Client: An isoleucine on a strand of my target, a bacterial HicA family toxin of a type II toxin-antitoxin system, sits in the middle of my nanobody's footprint.

The target is: MKLPVVSSADVERVLKKTGFKYAPKRERGSHKAFYKEESGKKRLVIVPERKSIPKGTLMAILEQAGLSREEFIEILKR

The starting nanobody is: QVQLVESGGGLVQAGGSLRLSCAASGFDVSSSVFHWYRQAPGKEREWVAAILPVDGGTHYADSVKGRFTISRDNAKNTVYLQMNSLKPEDTAVYYCNVQDLTTGRWSNNYWGQGTQVTVSS

Structure prediction before any mutation:
Amino acid sequence: MKLPVVSSADVERVLKKTGFKYAPKRERGSHKAFYKEESGKKRLVIVPERKSIPKGTLMAILEQAGLSREEFIEILKR
Amino acid sequence: QVQLVESGGGLVQAGGSLRLSCAASGFDVSSSVFHWYRQAPGKEREWVAAILPVDGGTHYADSVKGRFTISRDNAKNTVYLQMNSLKPEDTAVYYCNVQDLTTGRWSNNYWGQGTQVTVSS
């Protein structure tokens, strides 16, 4: 399944829909931190502020978020 | 090209301390996000801590906050995890992982081979 070209705003929207919360306290650079607690585990996802997220970076973000490529695309369409 | 080598694991009694090291080569530790993950037998890998580039902001899982400290030494191109007040539930193989935020060239999540930490009661 082919990954679409997406912005950081698109990724953030998907993260929020899947229960991630923005962690604004510590970020001053061109990236944002999001976290989610699930079944006693905490996930941290770091998203660079970009109009177009490189494919390798997106795959790493999805792995950190615990999202498959298919889940991401499905949620992105909502 | 990119290599991560973890070290510093071992057997320690509850309440003890260990410092894990992640020696990086093929890139500059100051420009990337580093994570520590751990995996106990029969369990899924769980995120432990991260250190961000630039200002060096740190993040921790709730189960280790206040006990573990992630840091980096740019001169040695090495990231550390100082683990204090260790508990038996901290027993796991600890992995270092690097995330490239800029190019996406090697952000397929480079992982080290892991270092075993065993905490006896």
């Amino acid at each position: 399944m082919k990954l679409p070209v997406v912005s950081s705003a698109d990724v953030e929207r998907v993260l929020k829909k899947t229960g991630f919360k923005y962690a604004p306290k510590r970020e001053r650079g061109s990236h944002k931190a999001f976290y989610k607690e699930e079944s006693g585990k905490k996930r941290l996802v770091i998203v660079p502020e970009r109009k177009s997220i490189p494919k390798g970076t997106l795959m790493a973000i999805l792995e950190q978020a615990g999202l498959s490529r298919e889940e991401f695309i499905e949620i992105l369409k909502r | 090209q990119v290599q991560l080598v973890e070290s510093g694991g071992g057997l320690v009694q509850a309440g003890g301390s260990l410092r894990l090291s992640c020696a990086a080569s093929g890139f500059d530790v100051s420009s990337s996000v580093f994570h520590w993950y751990r995996q106990a037998p029969g369990k899924e890998r769980e995120w432990v801590a991260a250190i961000l580039p630039v200002d060096g902001g740190t993040h921790y899982a709730d189960s280790v906050k206040g006990r573990f400290t992630i840091s980096r030494d740019n001169a040695k191109n090495t990231v550390y995890l100082q683990m204090n007040s260790l508990k038996p539930e901290d027993t796991a193989v600890y992995y270092c992982n690097v995330q490239d935020l800029t190019t996406g060239r090697w952000s397929n999540n480079y992982w080290g081979q892991g270092t075993q930490v065993t905490v006896s009661s």

Consultant: That is the target's I46, touched by the binder's V33, L52, Q99 and L101. Numbering runs sequentially along each chain, with no antibody scheme. All structures here are computed, and each verdict on binding comes from scoring those models, not from measurement.

Client: What does Q99Y in CDR3 do?

Consultant: It is predicted to bind far worse. Q99 hydrogen-bonds to the target's Q64 and I46 backbone, which a bulky tyrosine probably cannot reproduce. The mutant has no reliable pose.

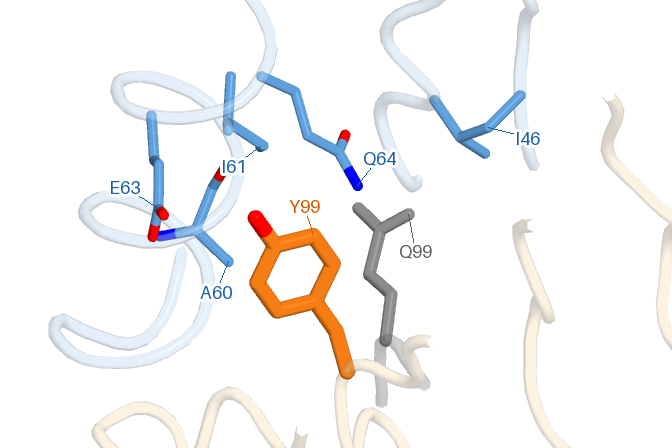
Q99Y overlaid on the earlier pose near target I46 and Q64, with the old side chain gray, the new one orange and target residues blue. Dashes in these pictures mark polar contacts in a single prediction; the text goes by what most predictions agree on, which may be fewer bonds.

Client: And L52H in CDR2?

Consultant: It is far inferior by the score. L52 rests against the target's E27, H31 and I46. The mutant's placement is uncertain, but a polar ring may suit that spot poorly.

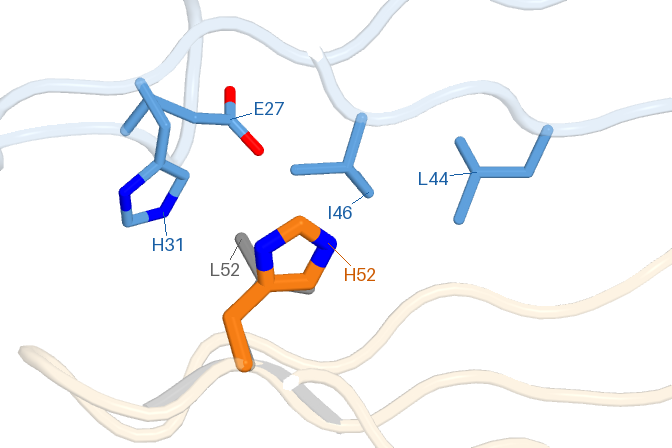
L52H overlaid on the earlier pose near target E27, H31 and I46.

Client: What about V33L in CDR1?

Consultant: This is predicted to impair binding. Valine already reaches the target's I46, so leucine may crowd it, though no dependable pose confirms that.

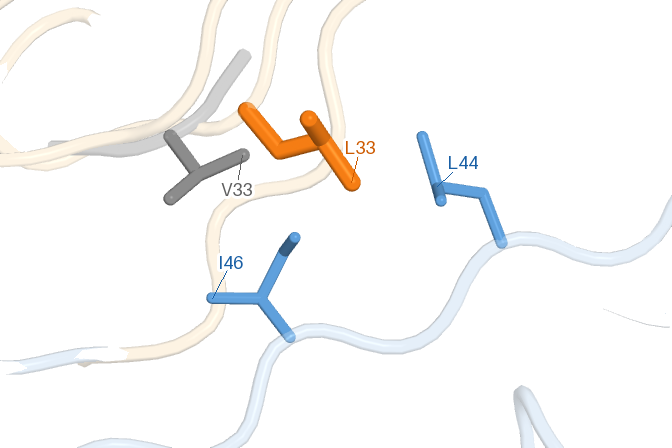
V33L beside target L44 and I46.

Client: Suppose D55T in CDR2 joins S107L and N109G in CDR3?

Consultant: The mutant is predicted to bind worse. D55 and S107 only graze the target, whereas N109 hydrogen-bonds to its helix at E63, which glycine's absent side chain cannot do. With an uncertain pose, blame stays unassigned.

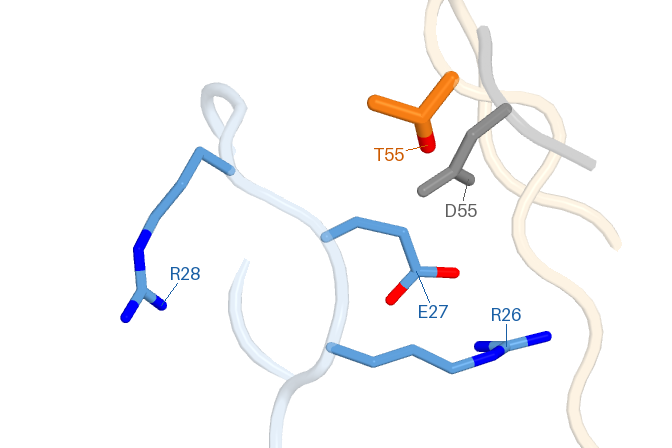
D55T near target R26, E27 and R28.

Client: How does H59A in CDR2 fare?

Consultant: Much worse by the score. H59 hydrogen-bonds to the target's E27 and leans on L44. Alanine is presumably too short for either job, and the model finds no settled arrangement.

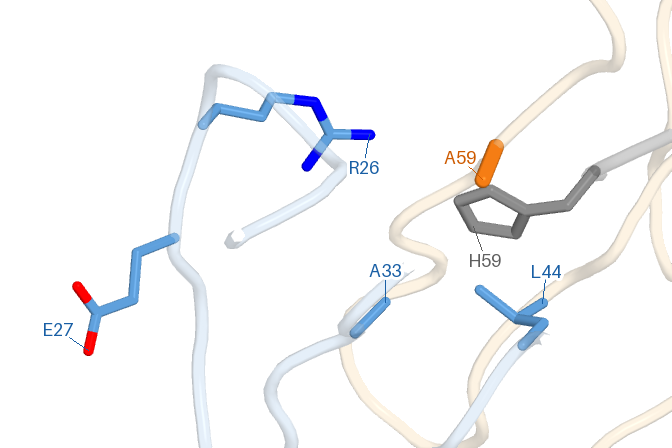
H59A near target E27 and L44.

Client: And L52I with S107G and N109I?

Consultant: Together they are predicted to impair binding. They reshape the side chain against the target's I46 and remove N109's bond to E63. Either could matter, and the pose is unreliable.

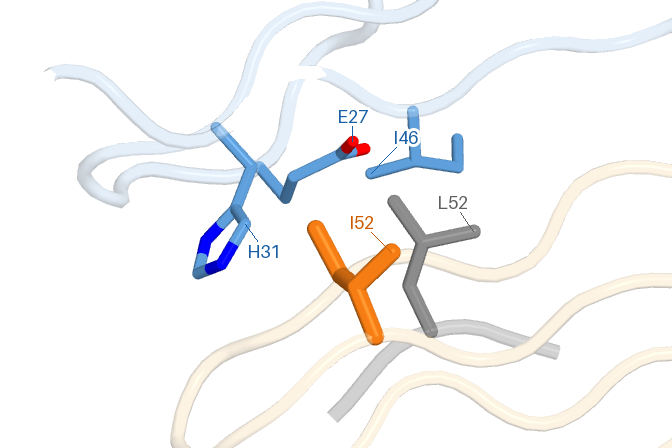
L52I near target E27, H31 and I46.

Client: What happens with Y110R in CDR3?

Consultant: It is predicted to bind better, and becomes the current lead. Tyrosine makes no lasting contact, while arginine lies against the target's A60 and forms a salt bridge with E63. The binder's W111 also gains packing and a hydrogen bond to E63. A long, positive side chain seems to suit this acidic spot on the helix.

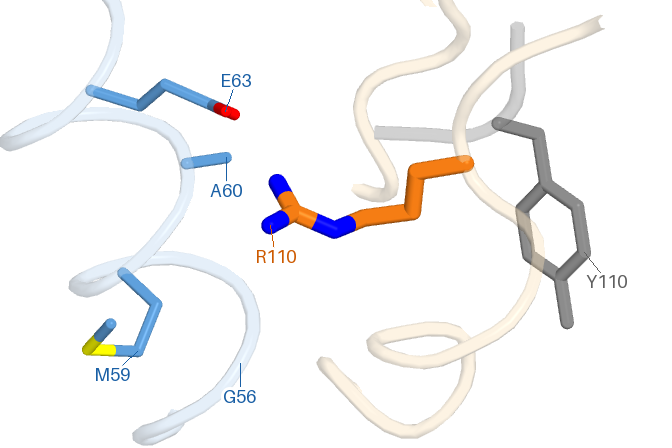
Y110R near target A60 and E63.

Client: On that lead, what of T102D, W106N and R110Y, all in CDR3?

Consultant: The mutant is inferior by the score. Neither D102 nor N106 holds a target contact. Restoring tyrosine removes the salt bridge to the target's E63, the likeliest cause, and the binder's D55, D100 and W111 lose polar contacts too.

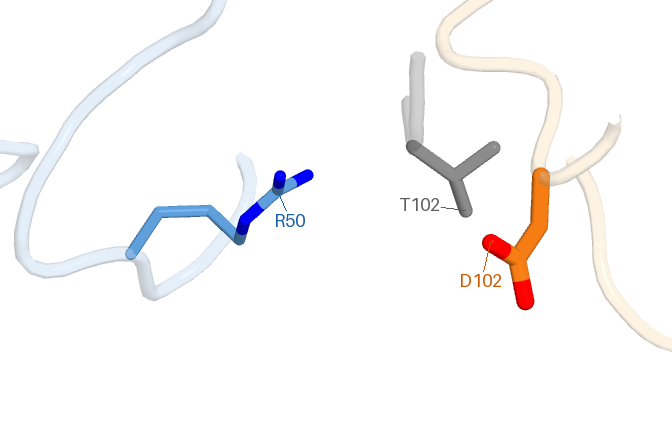
T102D near target R50.

Client: And V33M, L52R and D100T?

Consultant: They are predicted to impair binding severely. V33 touches the target's I46, L52 touches E27, and D100 in CDR3 has a backbone hydrogen bond to T57. Longer side chains at 33 and 52 may not fit, but no trustworthy pose emerges.

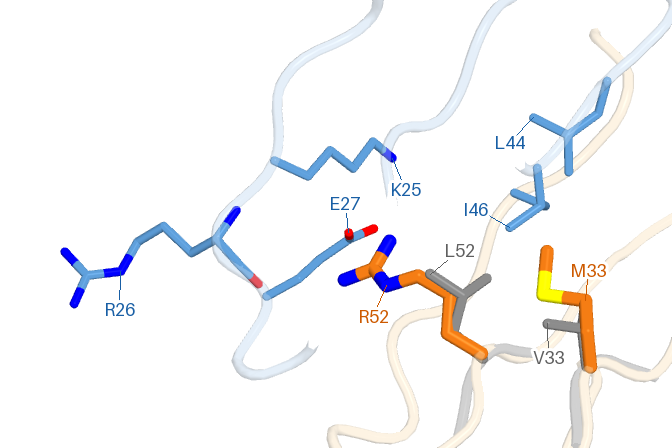
L52R and V33M overlaid on the earlier pose near target E27, L44 and I46.

Client: What does G57E in CDR2 do?

Consultant: It is superior by the score and is carried forward as the current lead. Glycine has no stable contact, while glutamate settles against the target's R26. An acid plausibly suits this basic loop, although no salt bridge appears. The binder's K65 also comes near the like-charged target K42.

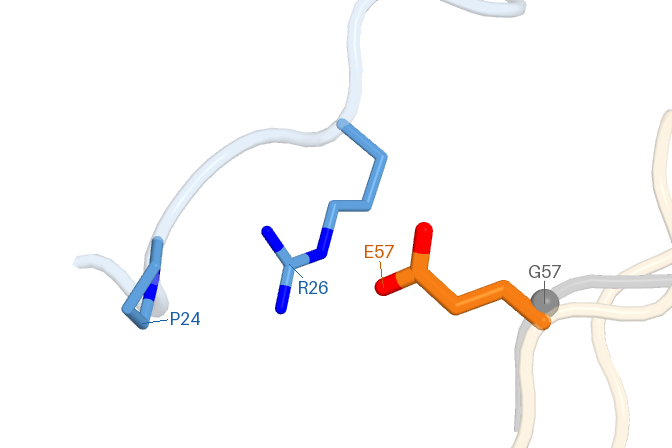
G57E near target P24 and R26.

Client: How about L52F and D55S, with G104R in CDR3?

Consultant: That mutant is predicted to bind much worse. F52 touches more of the target and S55 hydrogen-bonds to its E27, but the salt bridge from D55 to target R28 disappears. R104 finds no partner, and the binder's W111 lets go of E63. The new contacts apparently do not cover those losses.

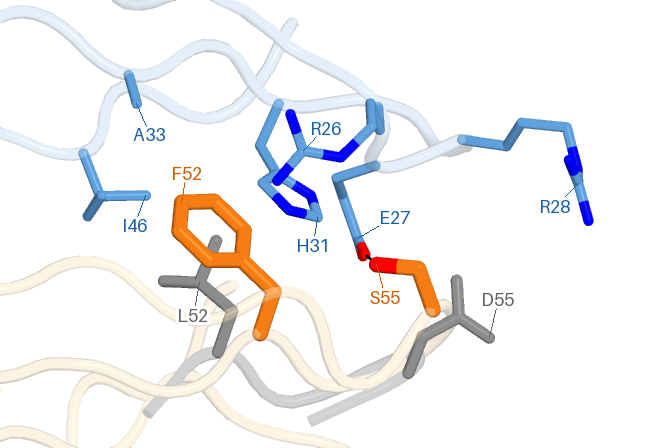
L52F and D55S near target E27, R28, H31 and I46.

Client: And T103S, G104T and W106E in CDR3?

Consultant: Predicted binding is essentially unchanged, so the current lead stays. The new side chains only brush the target's R50, P54 and G56, and the old ones contribute little in this lead.

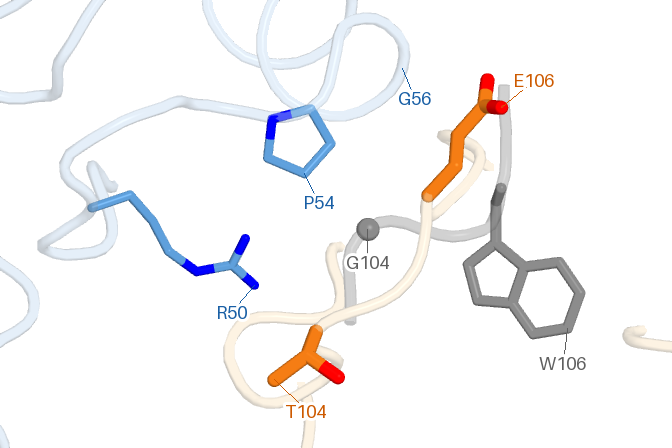
W106E and G104T near target R50, P54 and G56, with the old binder overlaid on the new pose.

Client: What about L52I, T103S and N109P?

Consultant: By the score, this is far inferior. I52 still meets the target's I46 and S103 remains peripheral, but proline loses N109's hydrogen bond to E63. The binder's D55 also loses its salt bridge, and L101 leaves I46. Proline may distort CDR3, though its effect is not isolated.

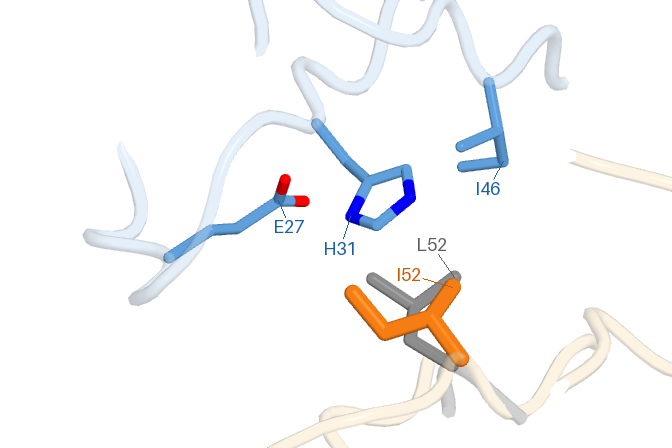
L52I near target E27, H31 and I46.

Client: And V54R in CDR2?

Consultant: It is predicted to bind far worse. Valine sits against the target's R28, whereas arginine hydrogen-bonds to S30, and the neighboring D55 loses its salt bridge to R28. A positive charge beside that arginine probably disturbs the pairing.

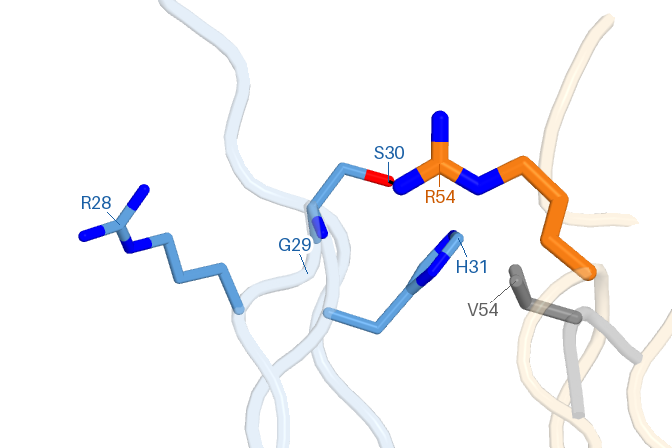
V54R near target R28 and S30.

Client: What do D100P, T102D and G104T do together?

Consultant: They are predicted to improve binding, and all enter the current lead. P100 gives up a backbone bond to the target's T57 and rests on A60. D102 trades a backbone bond to R50 for a salt bridge, and its backbone now bonds to T57. T104 stays marginal. At the target's Q64, the binder's Y37 gains a hydrogen bond as H35 and Q99 lose theirs. D102 makes no such bridge in the earlier mutant, so proline may help position it, but no substitution earns sole credit.

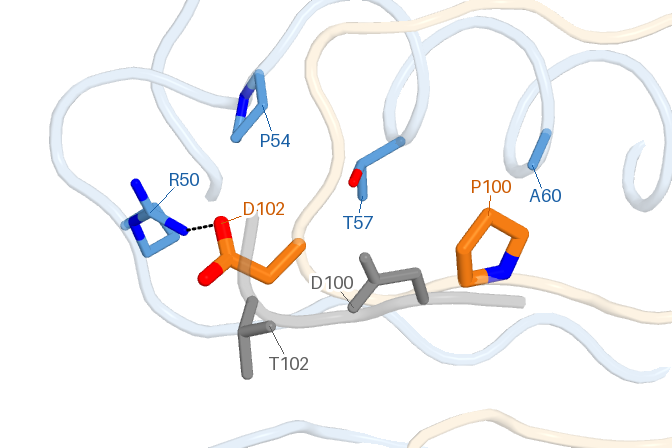
T102D and D100P near target R50, T57 and A60.

Client: And L52F alone on this lead?

Consultant: It is much inferior by the score. Leucine touches the target's K25, E27 and I46. Phenylalanine keeps I46 but shifts toward H31 and A33, while the binder's V54 loses its backbone bond to E27 and Y37 leaves Q64. The ring seems to displace CDR2.

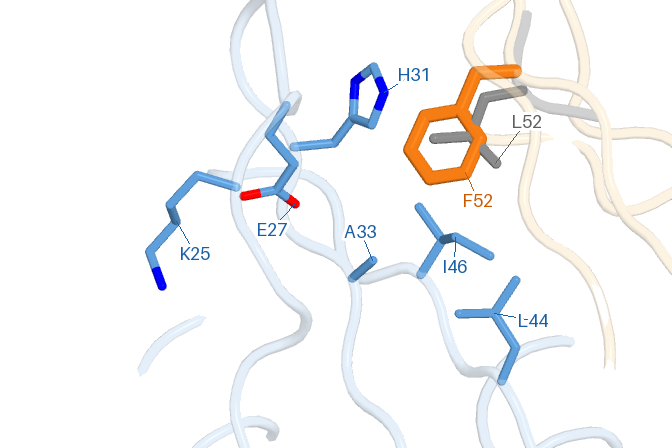
L52F near target K25, E27, H31, A33 and I46.

Client: What about R110N?

Consultant: This is predicted to impair binding greatly. Short, neutral asparagine keeps neither the contact with target A60 nor the salt bridge to E63, and CDR2 contacts with E27 vanish too. As with tyrosine, the missing charge and reach are the likely reason.

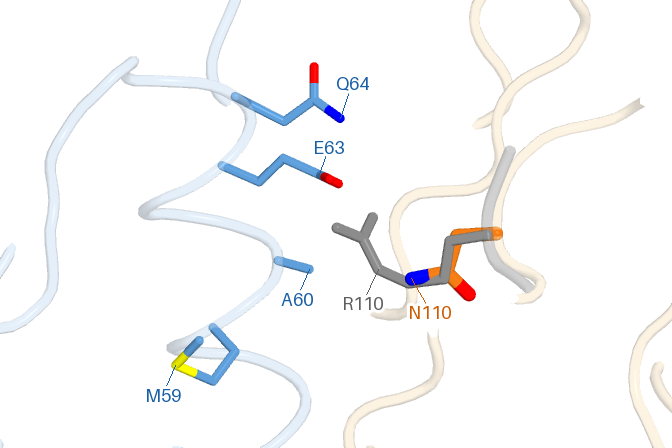
R110N near target A60 and E63.

Client: And E57D with T103S and W106Y?

Consultant: The mutant is predicted to bind far worse. In the current lead, the binder's E57 hydrogen-bonds to the backbone of target R26 and E27. The shorter aspartate loses those bonds and sits near E27's like charge. S103 keeps its backbone bonds but stops packing on target G56, and Y106 touches M59 as tryptophan does. That points to E57D, without proving it.

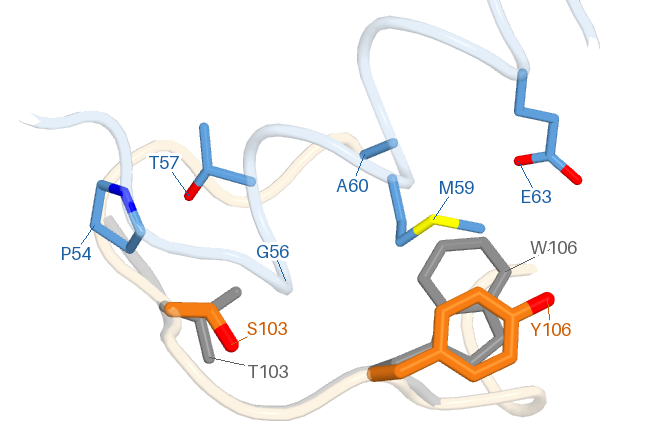
T103S and W106Y near target G56, T57 and M59.

Client: Which design is best overall?

Consultant: The one carrying G57E, D100P, T102D, G104T and Y110R. It is predicted to bind far better than the start, with a confidently modelled interface.

Its sequence is: QVQLVESGGGLVQAGGSLRLSCAASGFDVSSSVFHWYRQAPGKEREWVAAILPVDGETHYADSVKGRFTISRDNAKNTVYLQMNSLKPEDTAVYYCNVQPLDTTRWSNNRWGQGTQVTVSS

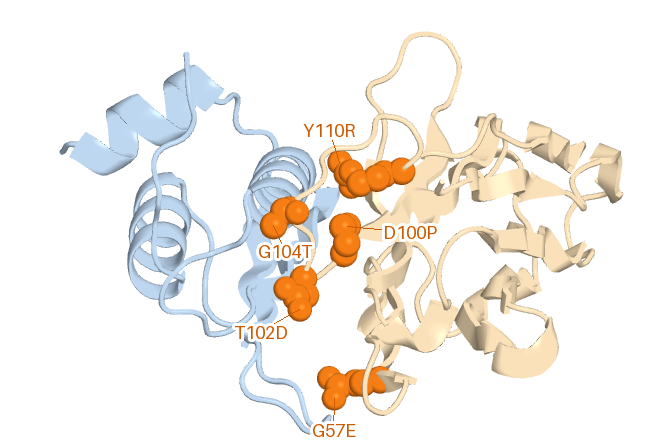
The final complex, with the target pale blue, the binder pale orange and side chains that differ from the start as orange spheres.

Client: So what does this target want from a binder?

Consultant: The predictions favor a snug center, with the binder's V33, L52, Q99 and L101 around the target's I46, and H59 against L44. Charged partners surround it. The target's loop from K25 to R28 suits acids at binder positions 55 and 57, apparently with glutamate's length at 57. The target's A60 and E63 call for arginine at 110, and R50 pairs with D102 when P100 and T104 accompany it.

They disfavor rings at binder positions 52 and 99, a larger side chain at 33, arginine at 54, alanine at 59, and tyrosine or asparagine at 110. Extra contacts seem to offer little when they cost the salt bridges to the target's R28 or E63.